# Nanobody recognition of an acidic helical surface on a bacterial STAS/SEC14 domain

The nanobody covers a mostly helical surface of its target, a bacterial STAS/SEC14 domain-containing protein. One part of this surface is rich in acidic side chains, with a proline and a tryptophan close by. Another part mixes aliphatic residues with a histidine, a glutamate and an aspartate. A binder therefore meets both negative charge and greasy surface. All structures and binding outcomes described here are computed from predicted interfaces, and none has been measured.

Target sequence: MLEHGSFSMEINAQTLIIRCYGAWNIQTVIRMCQEYKEHVNSISDSPWACLVDFTQWELSTPEMWEHIDELNEWGNANNQKFEAVVCSLSIQKHLMEISHDVLTNVDARFFDNLTQAYEWLDEVGVYQQ

Starting nanobody sequence: EVQLVESGGGLVQTGGSLRLSCTASGSISSFRGMGWYRQVPGTQYELVAGINSGGSIAYEDSVKGRFTISRDNAKNTLYLQMNSLKPEDTGMYYCAGIRRGILRWSWGQGTQVTVSS

Co-folded model of the target and the binder:
Amino acid sequence: MLEHGSFSMEINAQTLIIRCYGAWNIQTVIRMCQEYKEHVNSISDSPWACLVDFTQWELSTPEMWEHIDELNEWGNANNQKFEAVVCSLSIQKHLMEISHDVLTNVDARFFDNLTQAYEWLDEVGVYQQ
Amino acid sequence: EVQLVESGGGLVQTGGSLRLSCTASGSISSFRGMGWYRQVPGTQYELVAGINSGGSIAYEDSVKGRFTISRDNAKNTLYLQMNSLKPEDTGMYYCAGIRRGILRWSWGQGTQVTVSS
Repeated sequence: MLEHGSFSMEINAQTLIIRCYGAWNIQTVIRMCQEYKEHVNSISDSPWACLVDFTQWELSTPEMWEHIDELNEWGNANNQKFEAVVCSLSIQKHLMEISHDVLTNVDARFFDNLTQAYEWLDEVGVYQQ
Repeated sequence: EVQLVESGGGLVQTGGSLRLSCTASGSISSFRGMGWYRQVPGTQYELVAGINSGGSIAYEDSVKGRFTISRDNAKNTLYLQMNSLKPEDTGMYYCAGIRRGILRWSWGQGTQVTVSS
């Protein structure tokens, strides 16, 4: 397996939490997109949210963003209503802002830290602390 | 399909300046994001500077204060002014952009920047 970097995923109530680590190559991106949809299938019959934890993520190959745009279009068409993103780098935030342009049905927000993101997702009723 | 062509790379001494240009075959106002990426051989690509359709700009920390991204919509051109160049800025520089309604990023062929000590 030629993957670089890693991620973990878990479901809390109606929120998919993805934690990203290190620098990703395209093989890691492709597997992430597959697992993302597999996890979300268990909650996608109702409004759901994604929490993207980039606090330990570096960056990925630029080809990642084509896959992310496709994934975001899928989420927008499949009951996604919220997305919370926590970045450690301004470049990460910039790229995510661009990717969020396709999310017409999603309230997507950036937070300075995970605590604020969890508080918002709890407030909107998709996360249980 | 809009094509992107970079120019302005070259060999320059430490402390020198270069201005990269990226000319689009169509309107750059249709882009929801554009930027300059660089790659040093053996490393991953990194976004050096980006600008979105609303005019928001971001820089990689190592170039902030030295590099300036700008665009001229009338000339369909994106620029990267690179000042106070260092040997670690050496790499292939690519212009890239993403248009509204299109999922695939457009990429140029790249222009080489080499900074000698």

Residues are numbered sequentially along each chain, not by an antibody scheme. In the starting model, binder Arg32 in CDR1 forms a salt bridge with target Asp69 and also hydrogen-bonds to the backbone of target Ile98. In CDR3, Leu103 lies against target Asp69, Glu70 and Glu73, Arg104 pairs with target Glu66, and Trp105 rests on target Trp65. Framework residues Tyr37, Tyr45 and Trp107 gather around target Pro62, while Leu47 meets target Ile91 and Leu95. This design is the first parent.

## N52T

N52T, compared with the parent, is predicted to reduce affinity for the target, by a plain margin. Asn52 sits in CDR2, where it makes only light contact with target His94, Glu97 and Ile98. The variant has no reliably placed interface, so the contacts of Thr52 cannot be read. Threonine lacks the amide group of asparagine, which may suit this partly polar spot less well. The parent is retained.

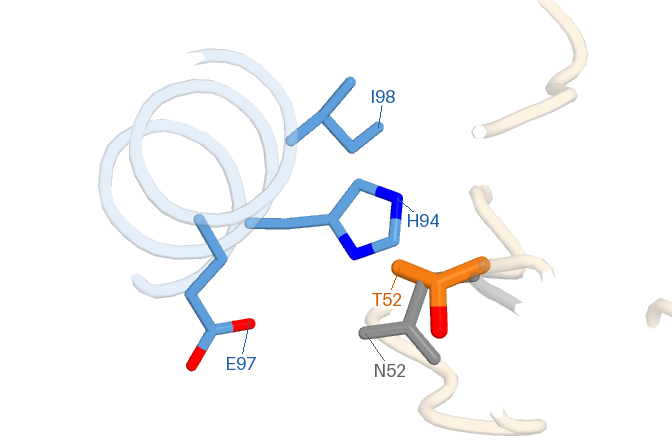
Close-up of N52T, with the old side chain in gray, the new one in orange and target residues His94, Glu97 and Ile98 in blue. Throughout, dashed lines are the polar contacts of just the one model drawn; the text follows the consensus of the predictions, so the two can differ.

## R32Y/I51T/R104E

With R32Y/I51T/R104E, the predicted hold of the binder on the target loosens greatly. In the parent, Arg32 bridges to target Asp69, the backbone of Ile51 in CDR2 hydrogen-bonds to target His94, and Arg104 pairs with target Glu66. None of these contacts can be confirmed in the variant, whose pose is uncertain. Two positive charges leave an acidic surface and one negative charge arrives, a likely source of trouble, although the three mutations cannot be separated here. The parent stays in place.

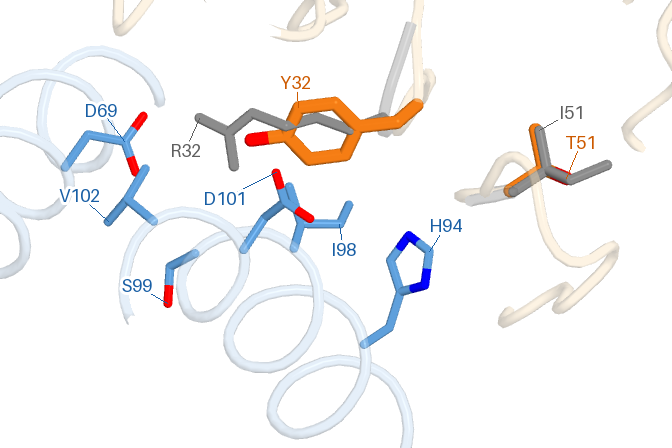
Close-up of R32Y/I51T, with target residues Asp69, His94, Ile98, Ser99, Asp101 and Val102.

## G50Y/W105Y

G50Y/W105Y likely makes the binder, relative to the parent, a much looser binder. Gly50 in CDR2 lies lightly against target His94. Trp105 in CDR3 covers target Trp65 and hydrogen-bonds through its backbone to target Glu66. The model gives no trustworthy position for either new tyrosine. One mutation adds a large side chain where there was none, and the other shrinks a broad aromatic; either could contribute, and the pair does not show which matters. The parent is unchanged.

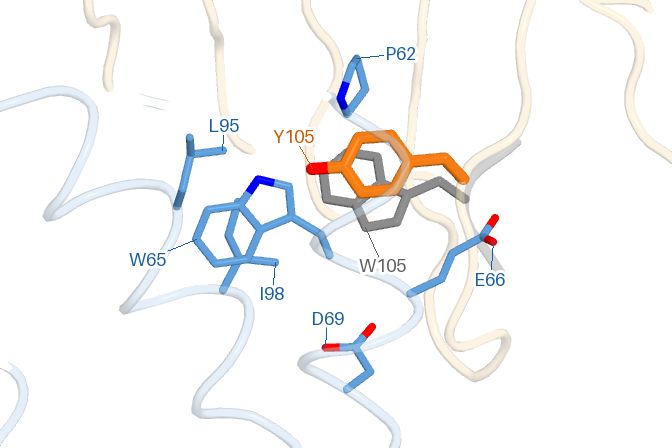
Close-up of W105Y, with target residues Pro62, Trp65, Glu66, Asp69, Leu95 and Ile98.

## S56A

S56A, compared with the parent, is predicted to reduce affinity for the target severely. Ser56 belongs to CDR2 and only grazes target His94. The mutation removes a single hydroxyl group, and the resulting interface is not confidently modelled. So slight a contact does not explain so large a predicted loss, and the cause remains open. The parent is kept.

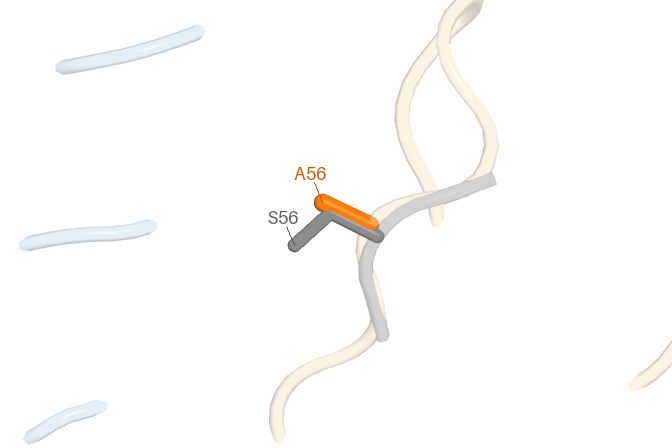
Close-up of S56A, where no target residue is close enough to be drawn.

## R32L

With R32L, the predicted hold of the binder on the target loosens greatly. This single mutation tests the CDR1 arginine that bridges to target Asp69 and hydrogen-bonds to the backbone of target Ile98. Leucine is uncharged and cannot form hydrogen bonds through its side chain, so it can replace neither interaction. That is the probable reason for the loss, although the variant's own contacts are too uncertain to read. The parent again carries forward.

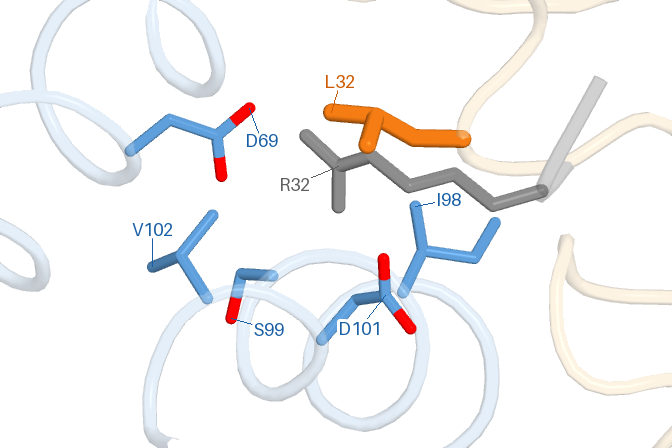
Close-up of R32L, with target residues Asp69, Ile98, Ser99, Asp101 and Val102.

## G54R/L103T/R104K

G54R/L103T/R104K likely makes the binder, relative to the parent, a tighter binder, by a plain margin. Gly54 in CDR2 has no lasting contact with the target, whereas Arg54 lies along target Glu97 and forms a salt bridge with it. Nearby Asn52 now settles against target His94 and Ile98 and hydrogen-bonds to target Glu97.

CDR3 gives up some contact in exchange. Thr103 keeps only target Asp69 of the three acidic residues that Leu103 met, and Lys104 just brushes target Glu66. The backbone hydrogen bonds of Ile51 and Tyr59 to target His94 and Ser90 disappear, as does the contact between Trp105 and target Trp65. The new positive charge beside Glu97 may outweigh these losses, but the three mutations arrive together and none can be credited alone. This variant becomes the parent.

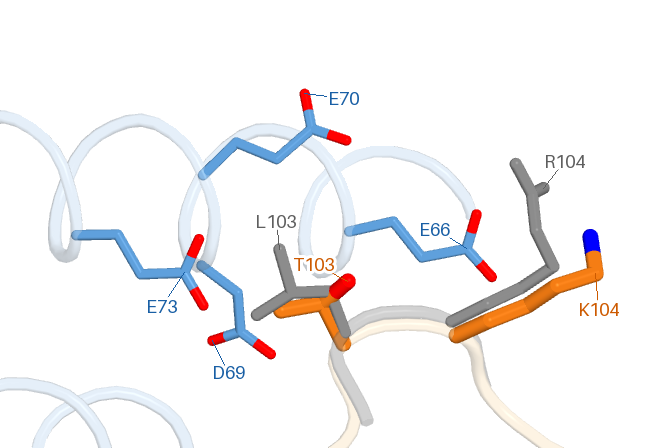
Close-up of L103T/R104K, with target residues Glu66, Asp69, Glu70 and Glu73.

## R32K/G33Y/G50F

R32K/G33Y/G50F, compared with the parent, is predicted to reduce affinity for the target severely. Arg32 still bridges to target Asp69 and now also lies against target Asp101. Gly33, its CDR1 neighbor, lightly meets target Ile98, and Gly50 does the same with target His94. The variant has no dependable pose. Lysine keeps the positive charge, so the bulk added at the two glycines is a plausible cause, though the combination cannot prove it. The parent remains.

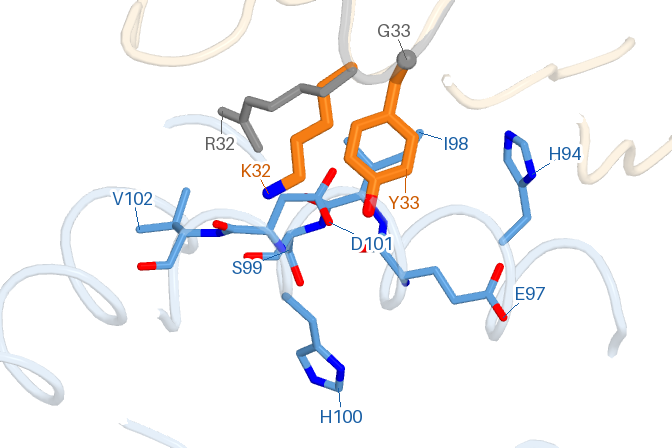
Close-up of R32K/G33Y, with the variant laid onto the earlier design's pose and target residues His94, Glu97, Ile98, Ser99, His100, Asp101 and Val102.

## G33S

With G33S, the predicted hold of the binder on the target loosens greatly. Here the CDR1 glycine beside target Ile98 changes alone, gaining only a small hydroxymethyl side chain. Even so, the model no longer places the interface with confidence. The likeliest reading is that this position has little room for any side chain. The parent is retained.

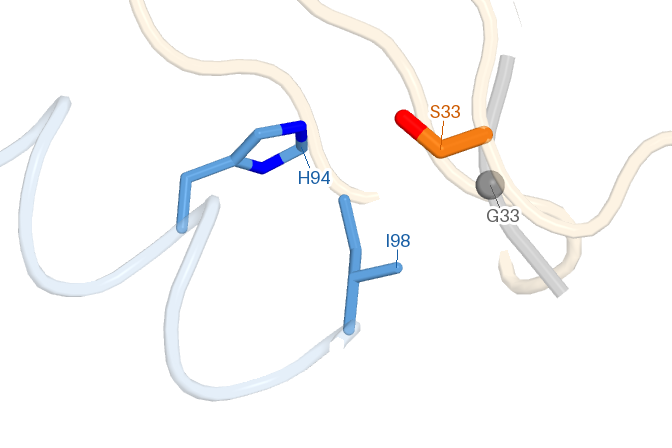
Close-up of G33S, with target residues His94 and Ile98.

## T103F

T103F likely makes the binder, relative to the parent, a tighter binder, again by a plain margin. Thr103 in CDR3 reaches only target Asp69. Phe103 spreads across target Asp69, Glu70 and Glu73 and also meets target Val102. The larger hydrophobic ring probably helps by covering more of the surface, including the nonpolar valine. As the only mutation, it can be credited with the predicted gain, and the variant becomes the parent.

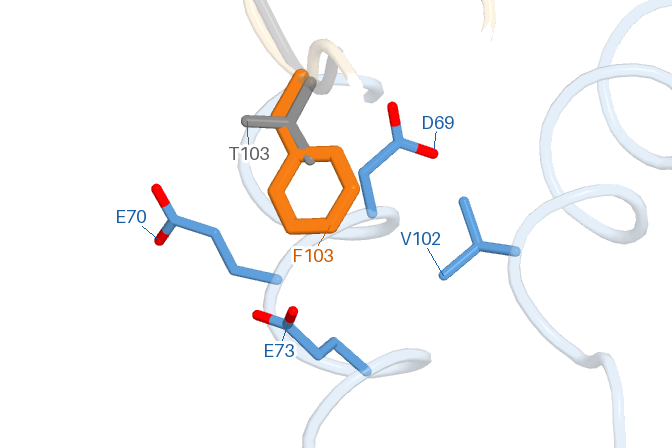
Close-up of T103F, with target residues Asp69, Glu70, Glu73 and Val102.

## R54I/F103Y

R54I/F103Y, compared with the parent, is predicted to reduce affinity for the target severely. Ile54 has no lasting contact, so the CDR2 interaction with target Glu97 is gone. Asn52 also loses its contacts with target His94 and Ile98 and its hydrogen bond to target Glu97. In CDR3, Tyr103 gains a hydrogen bond to target Glu73 but no longer meets target Val102. Losing a positive charge beside Glu97 is a reasonable explanation, but the effects of the two mutations are not separated. The parent stays.

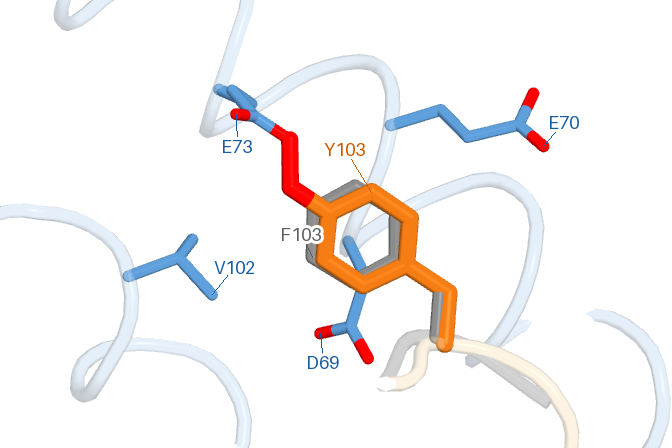
Close-up of F103Y, with target residues Asp69, Glu70, Glu73 and Val102.

## I102E

With I102E, the predicted hold of the binder on the target is essentially unchanged. Ile102 in CDR3 only skims target Asp69, and Glu102 does likewise. An acidic side chain near an aspartate might be expected to cost affinity, but the contact is probably too slight for the charge to matter much. The parent is not replaced.

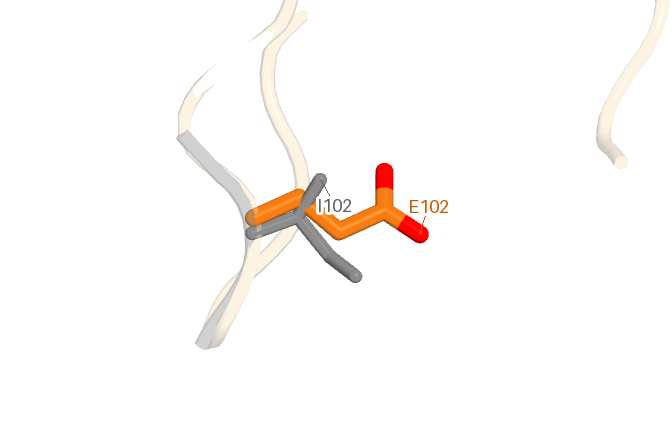
Close-up of I102E, where no target residue is close enough to be drawn.

## G50L

G50L likely makes the binder, relative to the parent, a much looser binder. Gly50 lies lightly against target His94, and this variant changes it alone. With leucine there, the interface cannot be placed reliably. The added bulk probably does not fit in this part of CDR2, which also agrees with the poor predictions for the variants carrying tyrosine or phenylalanine at this position. The parent carries forward.

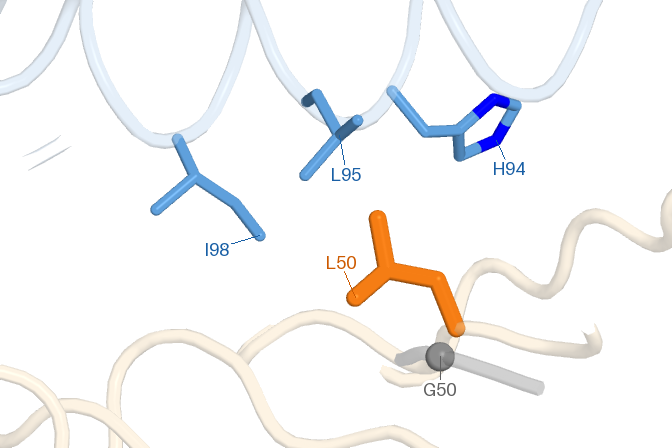
Close-up of G50L, with target residues His94, Leu95 and Ile98.

## F103W

F103W, compared with the parent, is predicted to reduce affinity for the target severely. Trp103 still lies over target Asp69, Glu70 and Glu73, but its contact with target Val102 is lost. Tryptophan is larger than phenylalanine and may fit less well here, although one missing contact hardly accounts for the full size of the drop. The parent keeps Phe103.

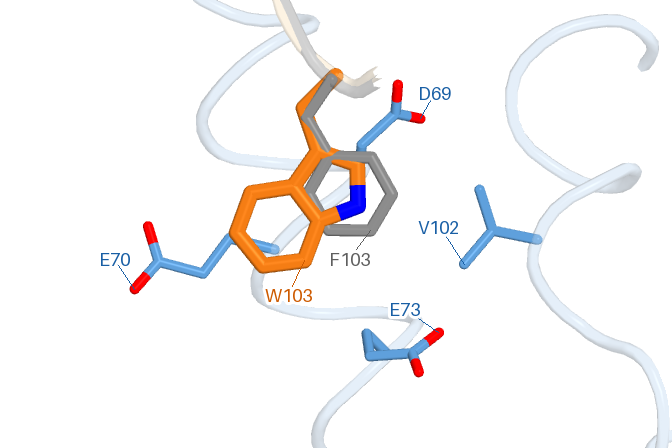
Close-up of F103W, with target residues Asp69, Glu70, Glu73 and Val102.

## I98V/R100Y

With I98V/R100Y, the predicted hold of the binder on the target tightens by a plain margin. Both residues are in CDR3. Binder Val98 touches target Ile98 as lightly as binder Ile98 did, while Tyr100 gains a faint contact with target Asp101 where Arg100 had none. These small changes do not explain the improvement, and neither mutation can be credited on its own. The variant becomes the parent.

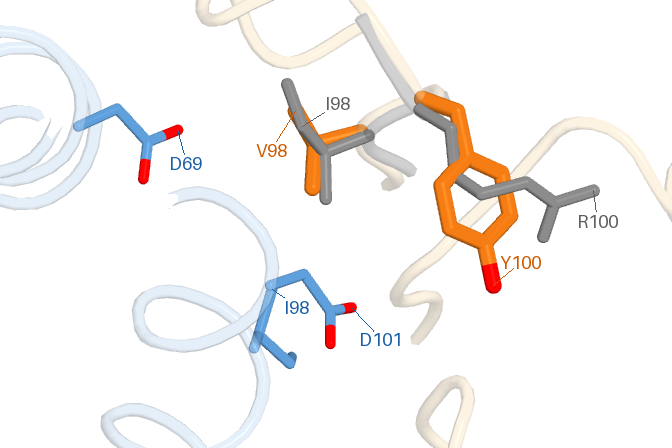
Close-up of I98V/R100Y, with target residues Asp69, Ile98 and Asp101.

## I102V

I102V likely makes the binder, relative to the parent, neither tighter nor looser. Val102, like Ile102, meets target Asp69 only in passing. Valine is slightly smaller and equally nonpolar, so little change is unsurprising at a position with so little contact. The parent remains.

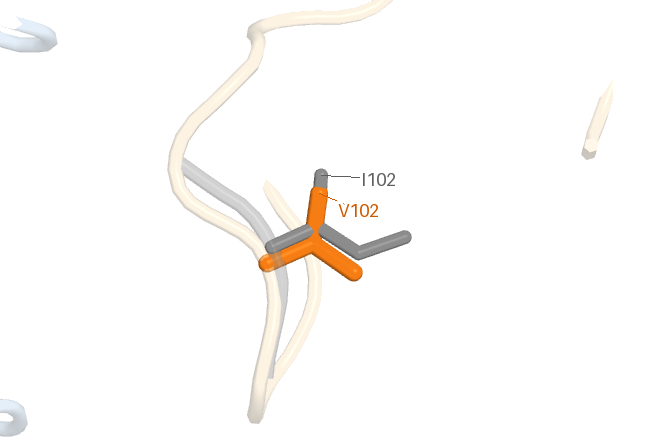
Close-up of I102V, where no target residue is close enough to be drawn.

## S56N

S56N, compared with the parent, is predicted to preserve affinity for the target. Ser56 lightly touches target His94 and Glu97, and Asn56 forms a hydrogen bond to Glu97. Asparagine is polar, like serine, and suits this charged neighbor, yet the added bond brings no clear predicted gain. The parent is unchanged.

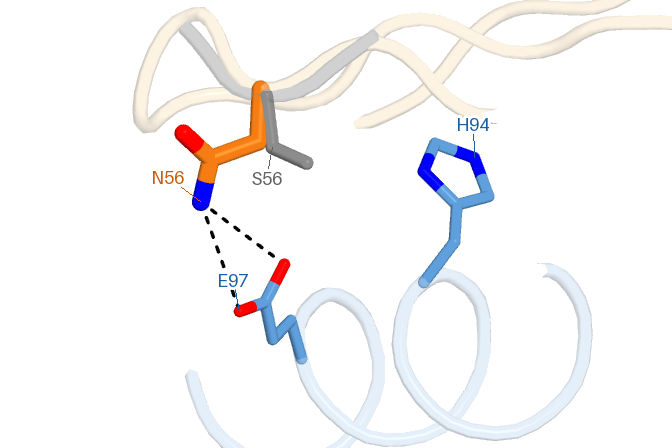
Close-up of S56N, with target residues His94 and Glu97.

## N52T in the present parent

With N52T, the predicted hold of the binder on the target is essentially unchanged. Thr52 loses the hydrogen bond to target Glu97 and touches target His94 and Ile98 only lightly. Other contacts shift around it. Arg54 gives up its packing against target Glu97 and forms a salt bridge with target Asp101, while Ser53 loses its hydrogen bond to that aspartate. The Tyr59 backbone bonds to target Ser90, and Trp105 meets target Leu95. These gains may offset the losses. The parent stands.

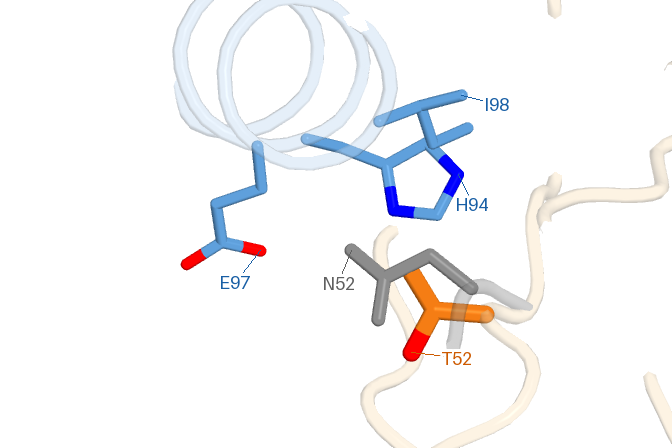
Close-up of N52T in the later parent, with target residues His94, Glu97 and Ile98.

## The best design

The best design overall is the parent that emerged from I98V/R100Y. It differs from the starting nanobody by G54R, I98V, R100Y, L103F and R104K. It is predicted to bind far better than the start, and its modelled interface is confident.

Final nanobody sequence: EVQLVESGGGLVQTGGSLRLSCTASGSISSFRGMGWYRQVPGTQYELVAGINSRGSIAYEDSVKGRFTISRDNAKNTLYLQMNSLKPEDTGMYYCAGVRYGIFKWSWGQGTQVTVSS

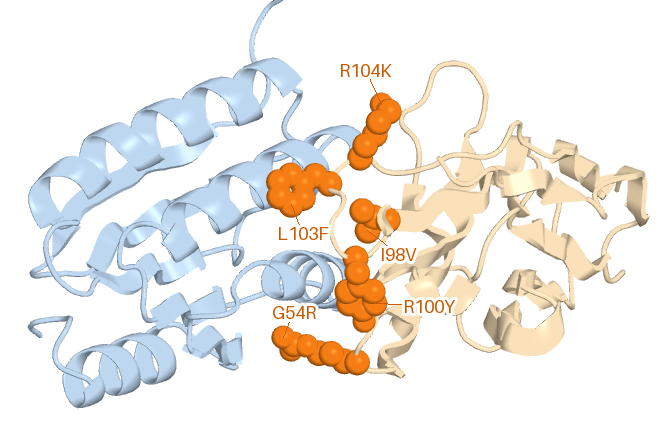
The whole final complex, with the target in pale blue, the binder in pale orange and the side chains that differ from the start shown as orange spheres.

## What this target wants from a binder

The predictions favor positive charge placed against the acidic surface. Arg32 is the clearest case: it pairs with target Asp69, and leucine alone in its place is predicted to be very costly. Arg54 probably plays a similar role beside target Glu97, but both the gain on adding it and the loss on removing it come from combined mutations.

At position 103, the predictions favor phenylalanine, which covers target Asp69, Glu70, Glu73 and Val102. Threonine covers less, and tryptophan is predicted to be much worse. Tyrosine was tried only alongside the loss of Arg54, so its own effect is unknown.

Positions 33 and 50 are best left as glycine. Serine at 33 and leucine at 50 each bring a large predicted loss on their own, and bulkier residues fare no better in combinations.

Polar residues suit positions 52 and 56, near target His94 and Glu97, but their importance seems to depend on the surrounding design. N52T is harmful in the starting design and neutral in the later one. At position 56, alanine is predicted to be costly in the first parent, while asparagine is tolerated in a later one.

Position 102 accepts isoleucine, valine or glutamate with little predicted effect, so it offers little leverage. Trp105 is worth keeping as a precaution, since its only replacement was paired with a change at Gly50. The framework contacts of Tyr37, Tyr45 and Trp107 with target Pro62, and of Leu47 with target Ile91 and Leu95, persist in the final model. They were never varied, so their importance is inferred from contact alone.